Side-chain replacements in a minibinder against replication factor A protein 3

The target was replication factor A protein 3 from Bdelloidea.

Target sequence: MTHHYRINGSMIQQFSGKPVSIIGTVSKVHPSGNVLDLETSDQQHIVVRSSDHIVDVSPGNIIEVLGEVDNRNQIACDTIVTFESEQTANFDMDMYNQAVMLFQHYPQDYLVNL

Starting binder: MSERKRKQMEFLIDLLLSILQAGTIMFMILKNRAVSEMKKALKKGDLEKVEEIAEEFKKEVRKLFEKTEELVEEVIEKMKKVLKQ

The two are predicted to dock like this:
């Protein structure tokens, strides 16, 4: 029952060594085939490393990366989950980023003195 | 009704909408992950793993619903306070 913390790019450093889930758009698949560059939901650029060759991933794809934040603030990837074309057509990355921030921060911080 | 109460209520309505939209997006993501992983396990013939993924999906959906409801309840409590001031 491994819980992955759902984060964006700005949260990576505070989750060093932790299992994380991060969603973004692939910006580059490196020639080695086991490294990719990801643009996160808050438009930060990160590196994702896999021990295996990454298949079925191309620049422009939206993916979910399940892995661990390493000591270089890169993601050591366990699993890549792809979205079907129909699912990506309606995916609102900005709204997803707002959801990440809302669910990571307890709403008490939003509901101060009204 | 005062302008201050109206602005406070408008803010709380917007916050409630944001919470519900977050829940909807998170449910879509959980569904996508579960379906993707079940298909991979099925291709490998690992039917026991397919069932495990479905059970994990059920637990994650329950947690998502509970968190979303908790956030909605907090907004409702704030709405009640606005109406009493």
């Amino acid at each position: 029952m491994t819980h992955h913390y759902r984060i964006n790019g700005s949260m990576i450093q505070q989750f060093s060594g932790k299992p994380v889930s991060i969603i973004g758009t692939v910006s580059k698949v490196h020639p080695s085939g086991n490294v990719l560059d990801l643009e996160t939901s808050d438009q930060q650029h990160i590196v994702v490393r896999s021990s295996d060759h990454i298949v079925d991933v191309s620049p422009g794809n939206i993916i979910e990366v399940l892995g661990e934040v390493d000591n270089r603030n890169q993601i050591a990837c366990d699993t890549i989950v792809t979205f079907e074309s129909e699912q990506t057509a309606n995916f609102d990355m900005d709204m997803y980023n707002q959801a990440v921030m809302l669910f990571q921060h307890y709403p008490q911080d939003y509901l101060v003195n009204l | 009704m005062s302008e201050r109460k109206r602005k406070q209520m408008e803010f709380l309505i917007d916050l409630l909408l944001s919470i519900l939209q977050a829940g909807t997006i998170m449910f879509m993501i959980l569904k996508n992950r579960a379906v993707s992983e079940m298909k991979k396990a099925l291709k490998k013939g690992d039917l026991e793993k397919v069932e495990e993924i479905a059970e994990e999906f059920k637990k994650e959906v329950r947690k998502l619903f509970e968190k979303t409801e908790e956030l909605v309840e907090e907004v409702i409590e704030k709405m009640k306070k606005v109406l009493k001031q």

All structures and binding outcomes here were computed, and none was checked by experiment.

Step 1. Leu71→Lys. In the starting design, the first template, binder Leu71 rested against target Phe103 and Pro107. Predicted affinity was flagged as sharply down. No reliable bound arrangement emerged. Putting a charge against nonpolar rings may have been more than this particular template could tolerate.

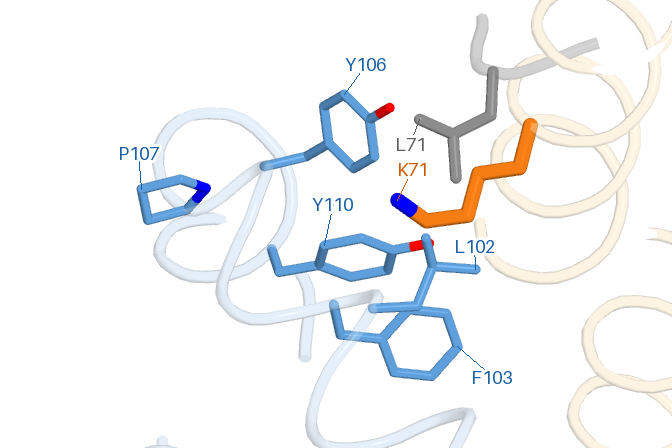
Leu71→Lys near target Phe103, Tyr106 and Pro107, with the old side chain gray, the new one orange and target residues blue. Here and below, any dashes link polar atoms that lie close in one sampled model; the description keeps to bonds found in a majority of the models.

Step 2. Leu12→Ile/Ile29→Leu/Glu37→Ala. Leu12 touched target Leu114, Ile29 met target Ile23, Phe91 and Tyr96, and Glu37 grazed target Thr79 and Val81. Once these replacements were made, the predicted interaction was severely undermined. The complex could not be modelled with confidence, and no single replacement could be blamed.

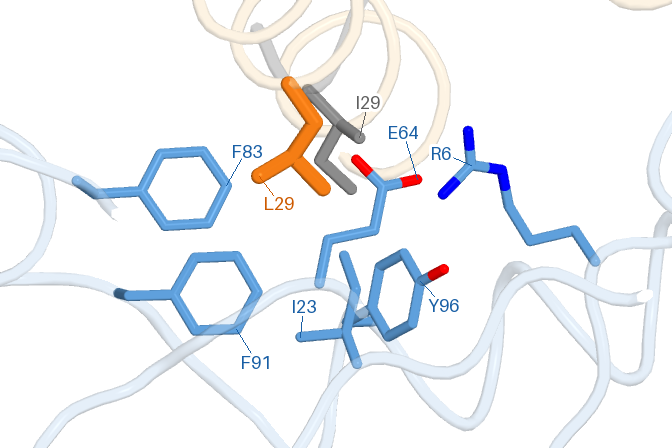
Ile29→Leu with target Ile23, Phe91 and Tyr96.

Step 3. Leu15→Asn/Arg33→His/Glu70→Ile. Leu15 contacted target Tyr110 and Leu111, and Glu70 brushed target Tyr106. Arg33 formed a salt bridge with target Glu64 and lay against target Leu66, close to the like charge of target Arg6. Under these replacements, predicted affinity went down. The binder's placement became uncertain. A polar amide on a hydrophobic patch and removal of the bridging arginine were both plausible causes.

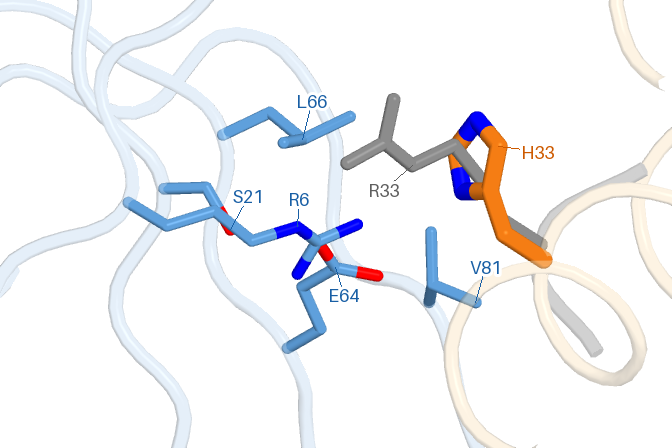
Arg33→His with target Arg6, Glu64 and Leu66.

Step 4. Met26→Leu/Lys59→Glu/Lys67→Glu. Met26 sat among target Arg6, Tyr96, Ala99 and Val100, Lys59 skimmed target Met1, and Lys67 leaned on target Phe103. The prediction placed this variant above the template, which it replaced. Leu26 exchanged target Val100 for Phe103, Glu59 settled against target Met1, and Glu67 kept its predecessor's contact. A better fit for leucine or less positive charge near target Arg6 could have helped, but the effects were not separated.

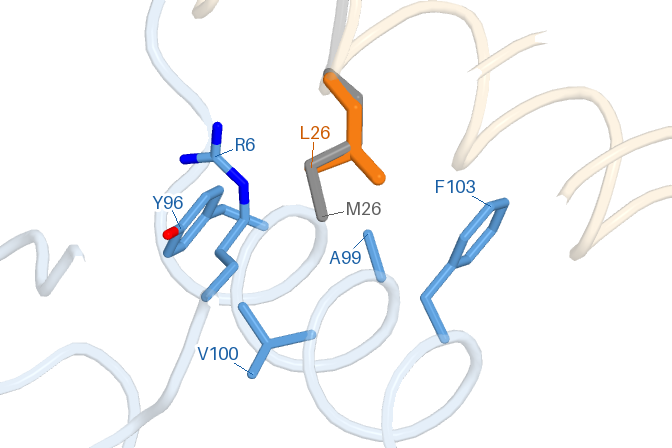
Met26→Leu with target Arg6, Tyr96, Ala99, Val100 and Phe103.

Step 5. Arg33→Leu/Glu67→Leu/Lys78→His. Arg33 paired with target Glu64 and touched target Leu66 and Val81, while Glu67 lay on target Phe103. Lys78 contacted target Leu111 and Leu114 and hydrogen-bonded to the Leu111 backbone. The computed verdict was strongly detrimental. No dependable binding geometry remained. Losing both the salt bridge and the long hydrogen-bond donor may have contributed.

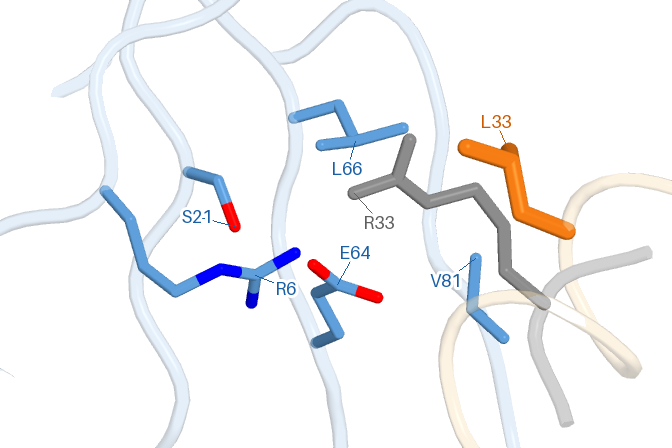
Arg33→Leu with target Glu64, Leu66 and Val81.

Step 6. Ile29→Val. Ile29 lay against target Ile23, Phe91 and Tyr96. This variant was predicted to bind more tightly and became the template. Val29 kept target Ile23 and Tyr96 but released Phe91. Binder Asn32 reached target Phe83, binder Glu67 formed a salt bridge with target Arg6, and binder Arg33 no longer crowded that arginine. Removing a methyl group probably let the helix seat more comfortably.

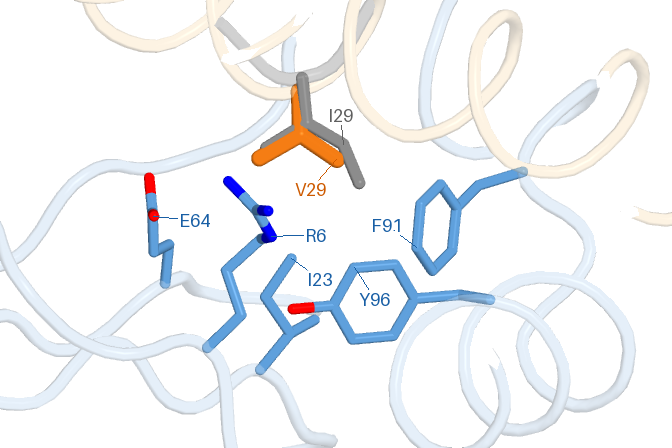
Ile29→Val with target Ile23, Phe91 and Tyr96.

Step 7. Ile25→Val/Leu26→Phe/Leu64→Phe. Ile25 touched target Met95 and Tyr96, Leu26 met target Arg6, Tyr96, Ala99 and Phe103, and Leu64 also met target Phe103. The affinity prediction was flagged as down. Val25 kept its partners and Phe26 added target Val100, but Phe64 made no lasting contact, and binder Glu60 lost its hydrogen bond to target His3. The new rings may have been too bulky around target Phe103.

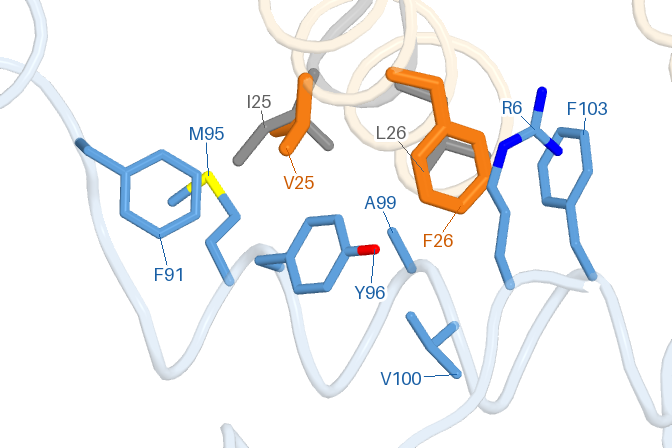
Leu26→Phe and Ile25→Val with target Met95, Tyr96, Ala99, Val100 and Phe103.

Step 8. Glu74→Tyr. Glu74 rested on target Tyr106. With the replacement made, the modelled interaction was preserved at about the template's strength. Tyr74 lay on target Pro107 and Leu111 instead, and binder Leu71 also reached that proline. The new packing apparently only offset the old, and the template stayed.

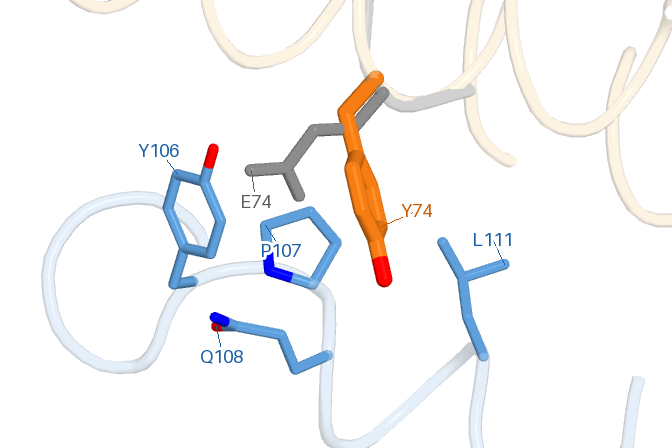
Glu74→Tyr with target Tyr106, Pro107 and Leu111.

Step 9. Arg33→Asn. Arg33 bridged to target Glu64 and lay along target Leu66 and Val81. Under this replacement, expected affinity fell steeply. Asn33 scarcely reached those residues, and binder Leu26, Glu60 and Glu67 lost their links to target Arg6 or His3. Short, neutral asparagine seemed to supply neither arginine's charge nor its packing length.

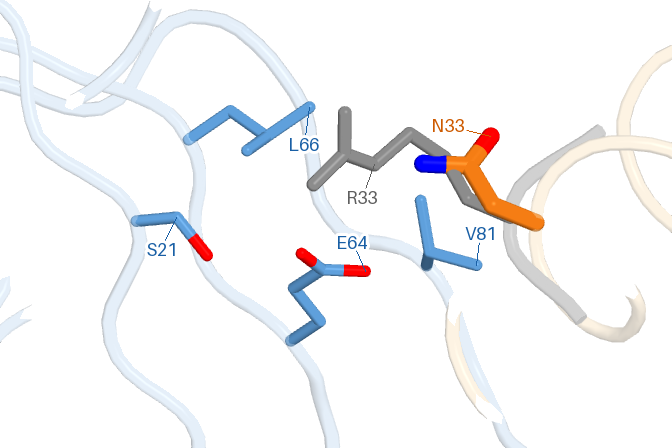
Arg33→Asn with target Glu64, Leu66 and Val81.

Step 10. Ala22→Leu. Ala22 faced target Ala99 and Phe103. The prediction put the variant far below the template. Leu22 additionally reached target Met95, Gln98 and Leu102, but binder Ile19 came off target Leu102, Leu26 off target Arg6, and Glu60 off target His3. The larger side chain probably wedged apart helices that alanine had allowed to lie close.

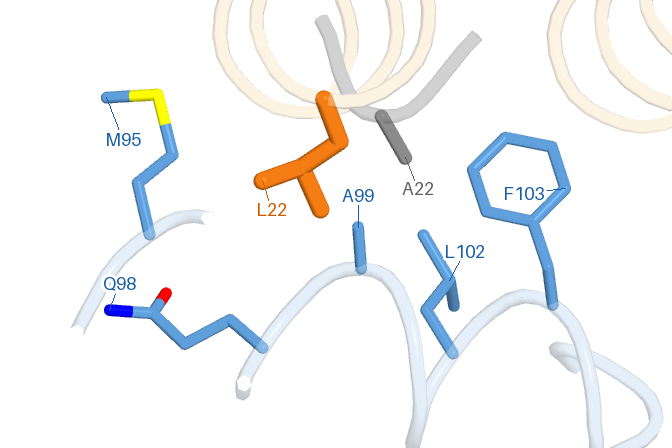
Ala22→Leu with target Met95, Gln98, Ala99, Leu102 and Phe103.

Step 11. Phe11→Leu. Phe11 lay against target Leu114. The computed effect was inconsequential, and the template was kept. Leu11 only grazed that residue, suggesting that this contact with the end of the target chain contributed little.

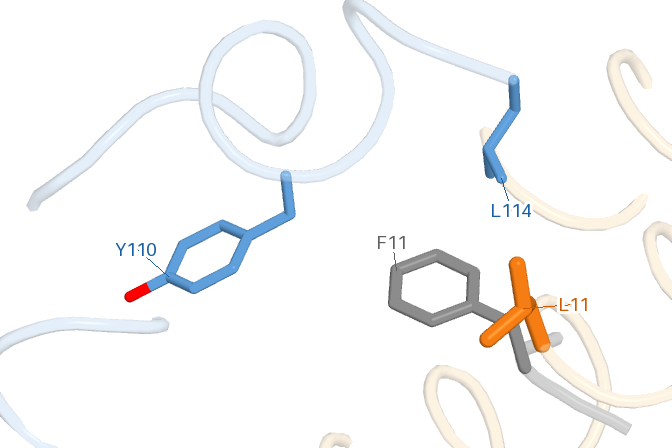
Phe11→Leu with target Tyr110 and Leu114.

Step 12. Arg33→Leu. Arg33 held the salt bridge to target Glu64 and touched target Leu66 and Val81. This variant was predicted to bind less tightly than the template. Leu33 retained only target Leu66, and binder Leu26, Asn32 and Glu60 lost contacts. Leucine's hydrophobic packing might explain why the loss was smaller than with asparagine, but it could not replace the charge pair.

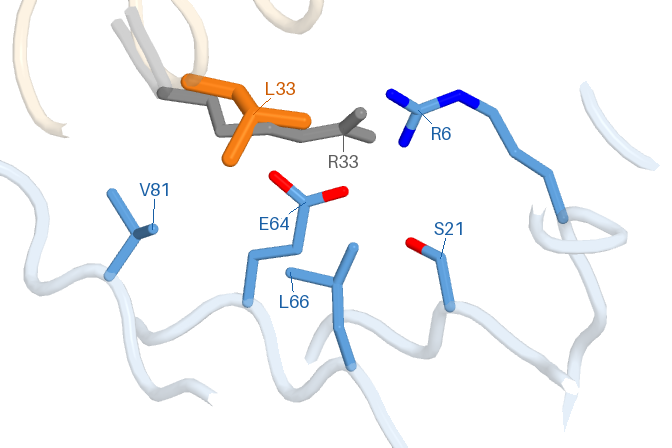
Arg33→Leu with target Glu64, Leu66 and Val81.

Step 13. Ser36→Val/Glu60→Asp/Glu74→Lys. Ser36 brushed target Val81 and Thr82, Glu60 hydrogen-bonded to target His3, and Glu74 lay on target Tyr106. Predicted affinity was flagged as flat, so the template stood. Val36 packed against target Val81 and Glu84, the shorter Asp60 lost hold of the target, and Lys74 stayed on the tyrosine. Gains and losses may have cancelled.

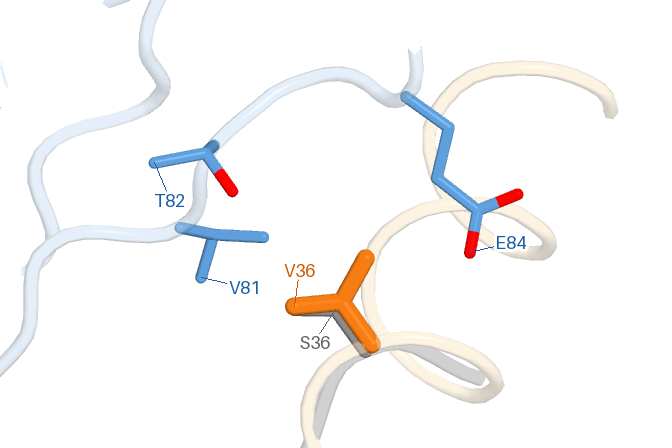
Ser36→Val with target Val81, Thr82 and Glu84.

Step 14. Lys78→Arg. Lys78 touched target Leu111 and hydrogen-bonded to its backbone. After the replacement, the predicted interaction was essentially preserved, and the template was unchanged. Arg78 kept the hydrogen bond and shifted its packing to target Leu114. Either long, basic side chain seemed adequate.

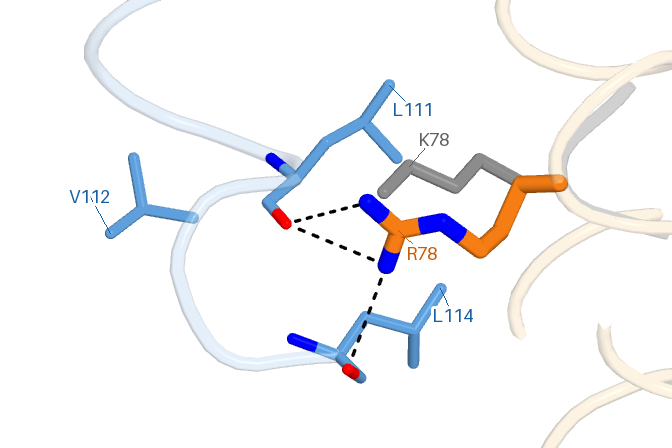
Lys78→Arg with target Leu111 and Leu114.

Step 15. Leu15→Val/Glu60→Leu/Thr68→Tyr. Leu15 lightly touched target Leu102, Tyr106, Tyr110 and Leu111, Glu60 hydrogen-bonded to target His3, and Thr68 met target Phe103. Under these replacements, computed affinity dropped heavily. Val15 and Tyr68 made no stable target contact, and Leu60 merely skimmed the target's chain ends. Valine may have been too short and tyrosine too large, though neither was tested alone.

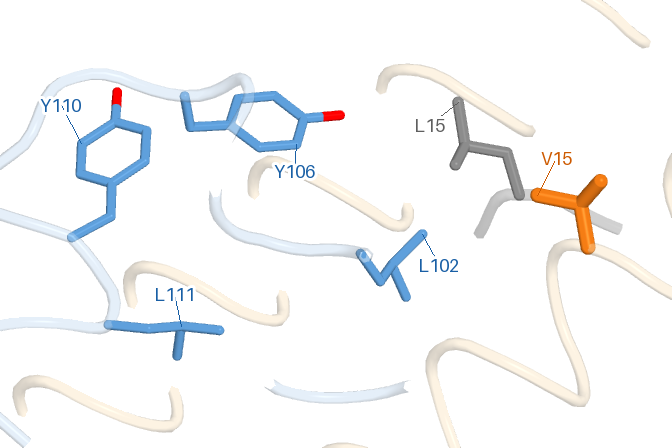
Leu15→Val with target Leu102, Tyr106, Tyr110 and Leu111.

Step 16. Leu15→Phe/Glu56→Met/Lys78→Tyr. Leu15 grazed the patch around target Tyr110, Glu56 touched target Met1, and Lys78 bonded to the backbone of target Leu111. The prediction placed the variant level with the template, which was retained. Phe15 packed against target Leu102, Pro107, Tyr110 and Leu111, and Met56 stayed on target Met1. Tyr78 touched target Leu111 without the hydrogen bond, a loss that the fuller packing may have balanced.

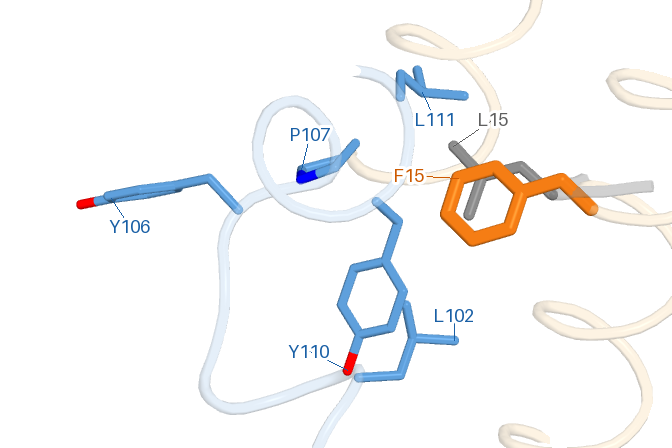
Leu15→Phe with target Leu102, Pro107, Tyr110 and Leu111.

Step 17. Glu67→Asp. Glu67 formed a salt bridge with target Arg6 and lay on target Phe103. The predicted effect was negligible, leaving the template in place. The shorter Asp67 kept the packing but lost the bridge, which therefore appeared dispensable.

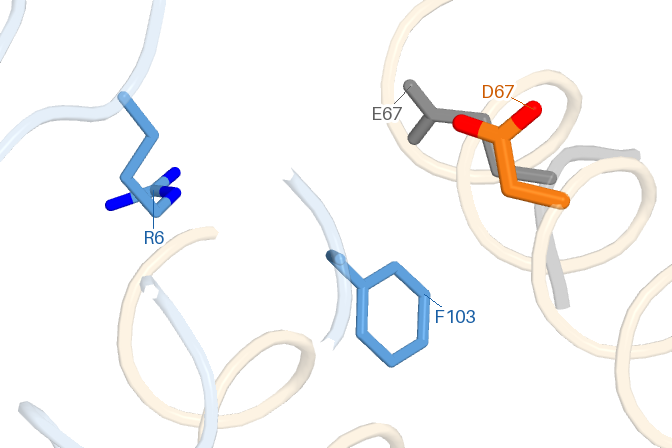
Glu67→Asp with target Arg6 and Phe103.

Step 18. Glu10→Lys/Ser36→Val/Leu71→Lys. Glu10 had no persistent target contact, Ser36 brushed target Val81 and Thr82, and Leu71 lay on target Phe103 and Tyr106. This variant was predicted to bind more tightly and became the template. Lys10 stayed clear of the target, and Val36 packed against target Val81 and Glu84. Lys71 kept both aromatic partners and made a backbone hydrogen bond with target Tyr106, while binder Asn32 gained a bond to the backbone of target Glu84. Credit could not be assigned to one replacement. The contrast with step 1 suggested that lysine at 71 depended on its surroundings, since here its aliphatic stem could stand in for leucine.

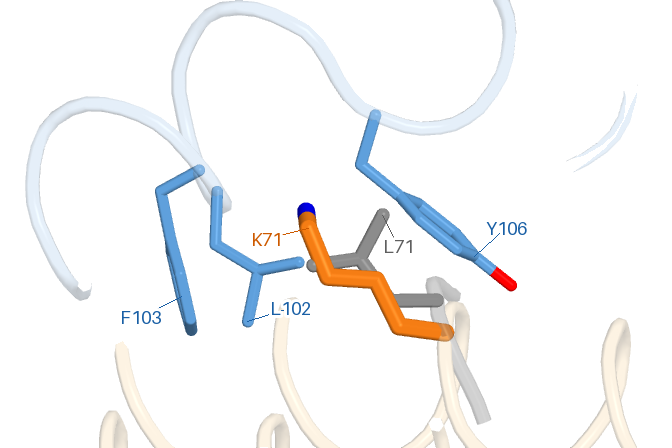
Leu71→Lys with target Leu102, Phe103 and Tyr106.

The step 18 design was the best overall, with a confidently modelled interface and far better predicted binding than the start. It carried Glu10→Lys/Met26→Leu/Ile29→Val/Ser36→Val/Lys59→Glu/Lys67→Glu/Leu71→Lys.

Final binder: MSERKRKQMKFLIDLLLSILQAGTILFMVLKNRAVVEMKKALKKGDLEKVEEIAEEFKEEVRKLFEETEEKVEEVIEKMKKVLKQ

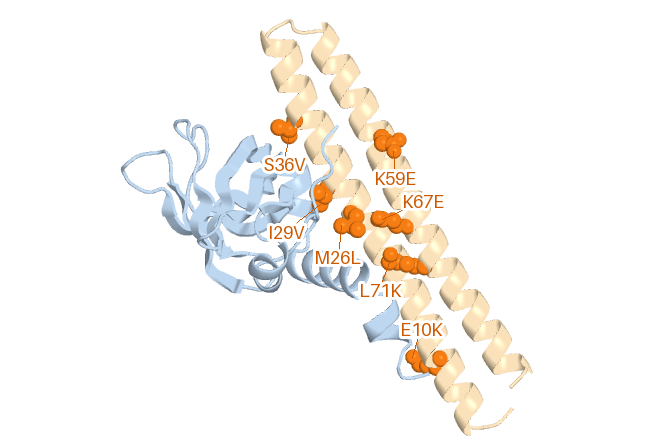
The final complex, with the target pale blue, the binder pale orange and side chains that differ from the start as orange spheres.

The predictions favored a close-fitting hydrophobic face on the binder's first helix. Small Ala22 faced target Ala99 and Phe103, Ile25 and Leu26 met target Tyr96, and valine outperformed isoleucine at 29, beside target Ile23. Leu15 and Ile19 covered the region of target Leu102, Tyr106 and Tyr110. On the second helix, Leu64 and the stem of Lys71 lay against target Phe103.

Next to this face, the predictions favored long, positive Arg33, pairing with target Glu64 and packing along target Leu66 and Val81. Binder Asn32 and Lys40 supplied hydrogen bonds to the target backbone, and Val36 added nonpolar contact. Binder positions 11, 67, 74 and 78 tolerated the single replacements tried.

The clearest things to avoid were bulk at binder position 22 and loss of arginine at 33. Smaller side chains at 15 and aromatic rings at 26, 64 or 68 were also disfavored, though only in combination with other replacements. Throughout, added contacts did not by themselves improve predicted binding, and side chains that fitted the available space appeared to matter more.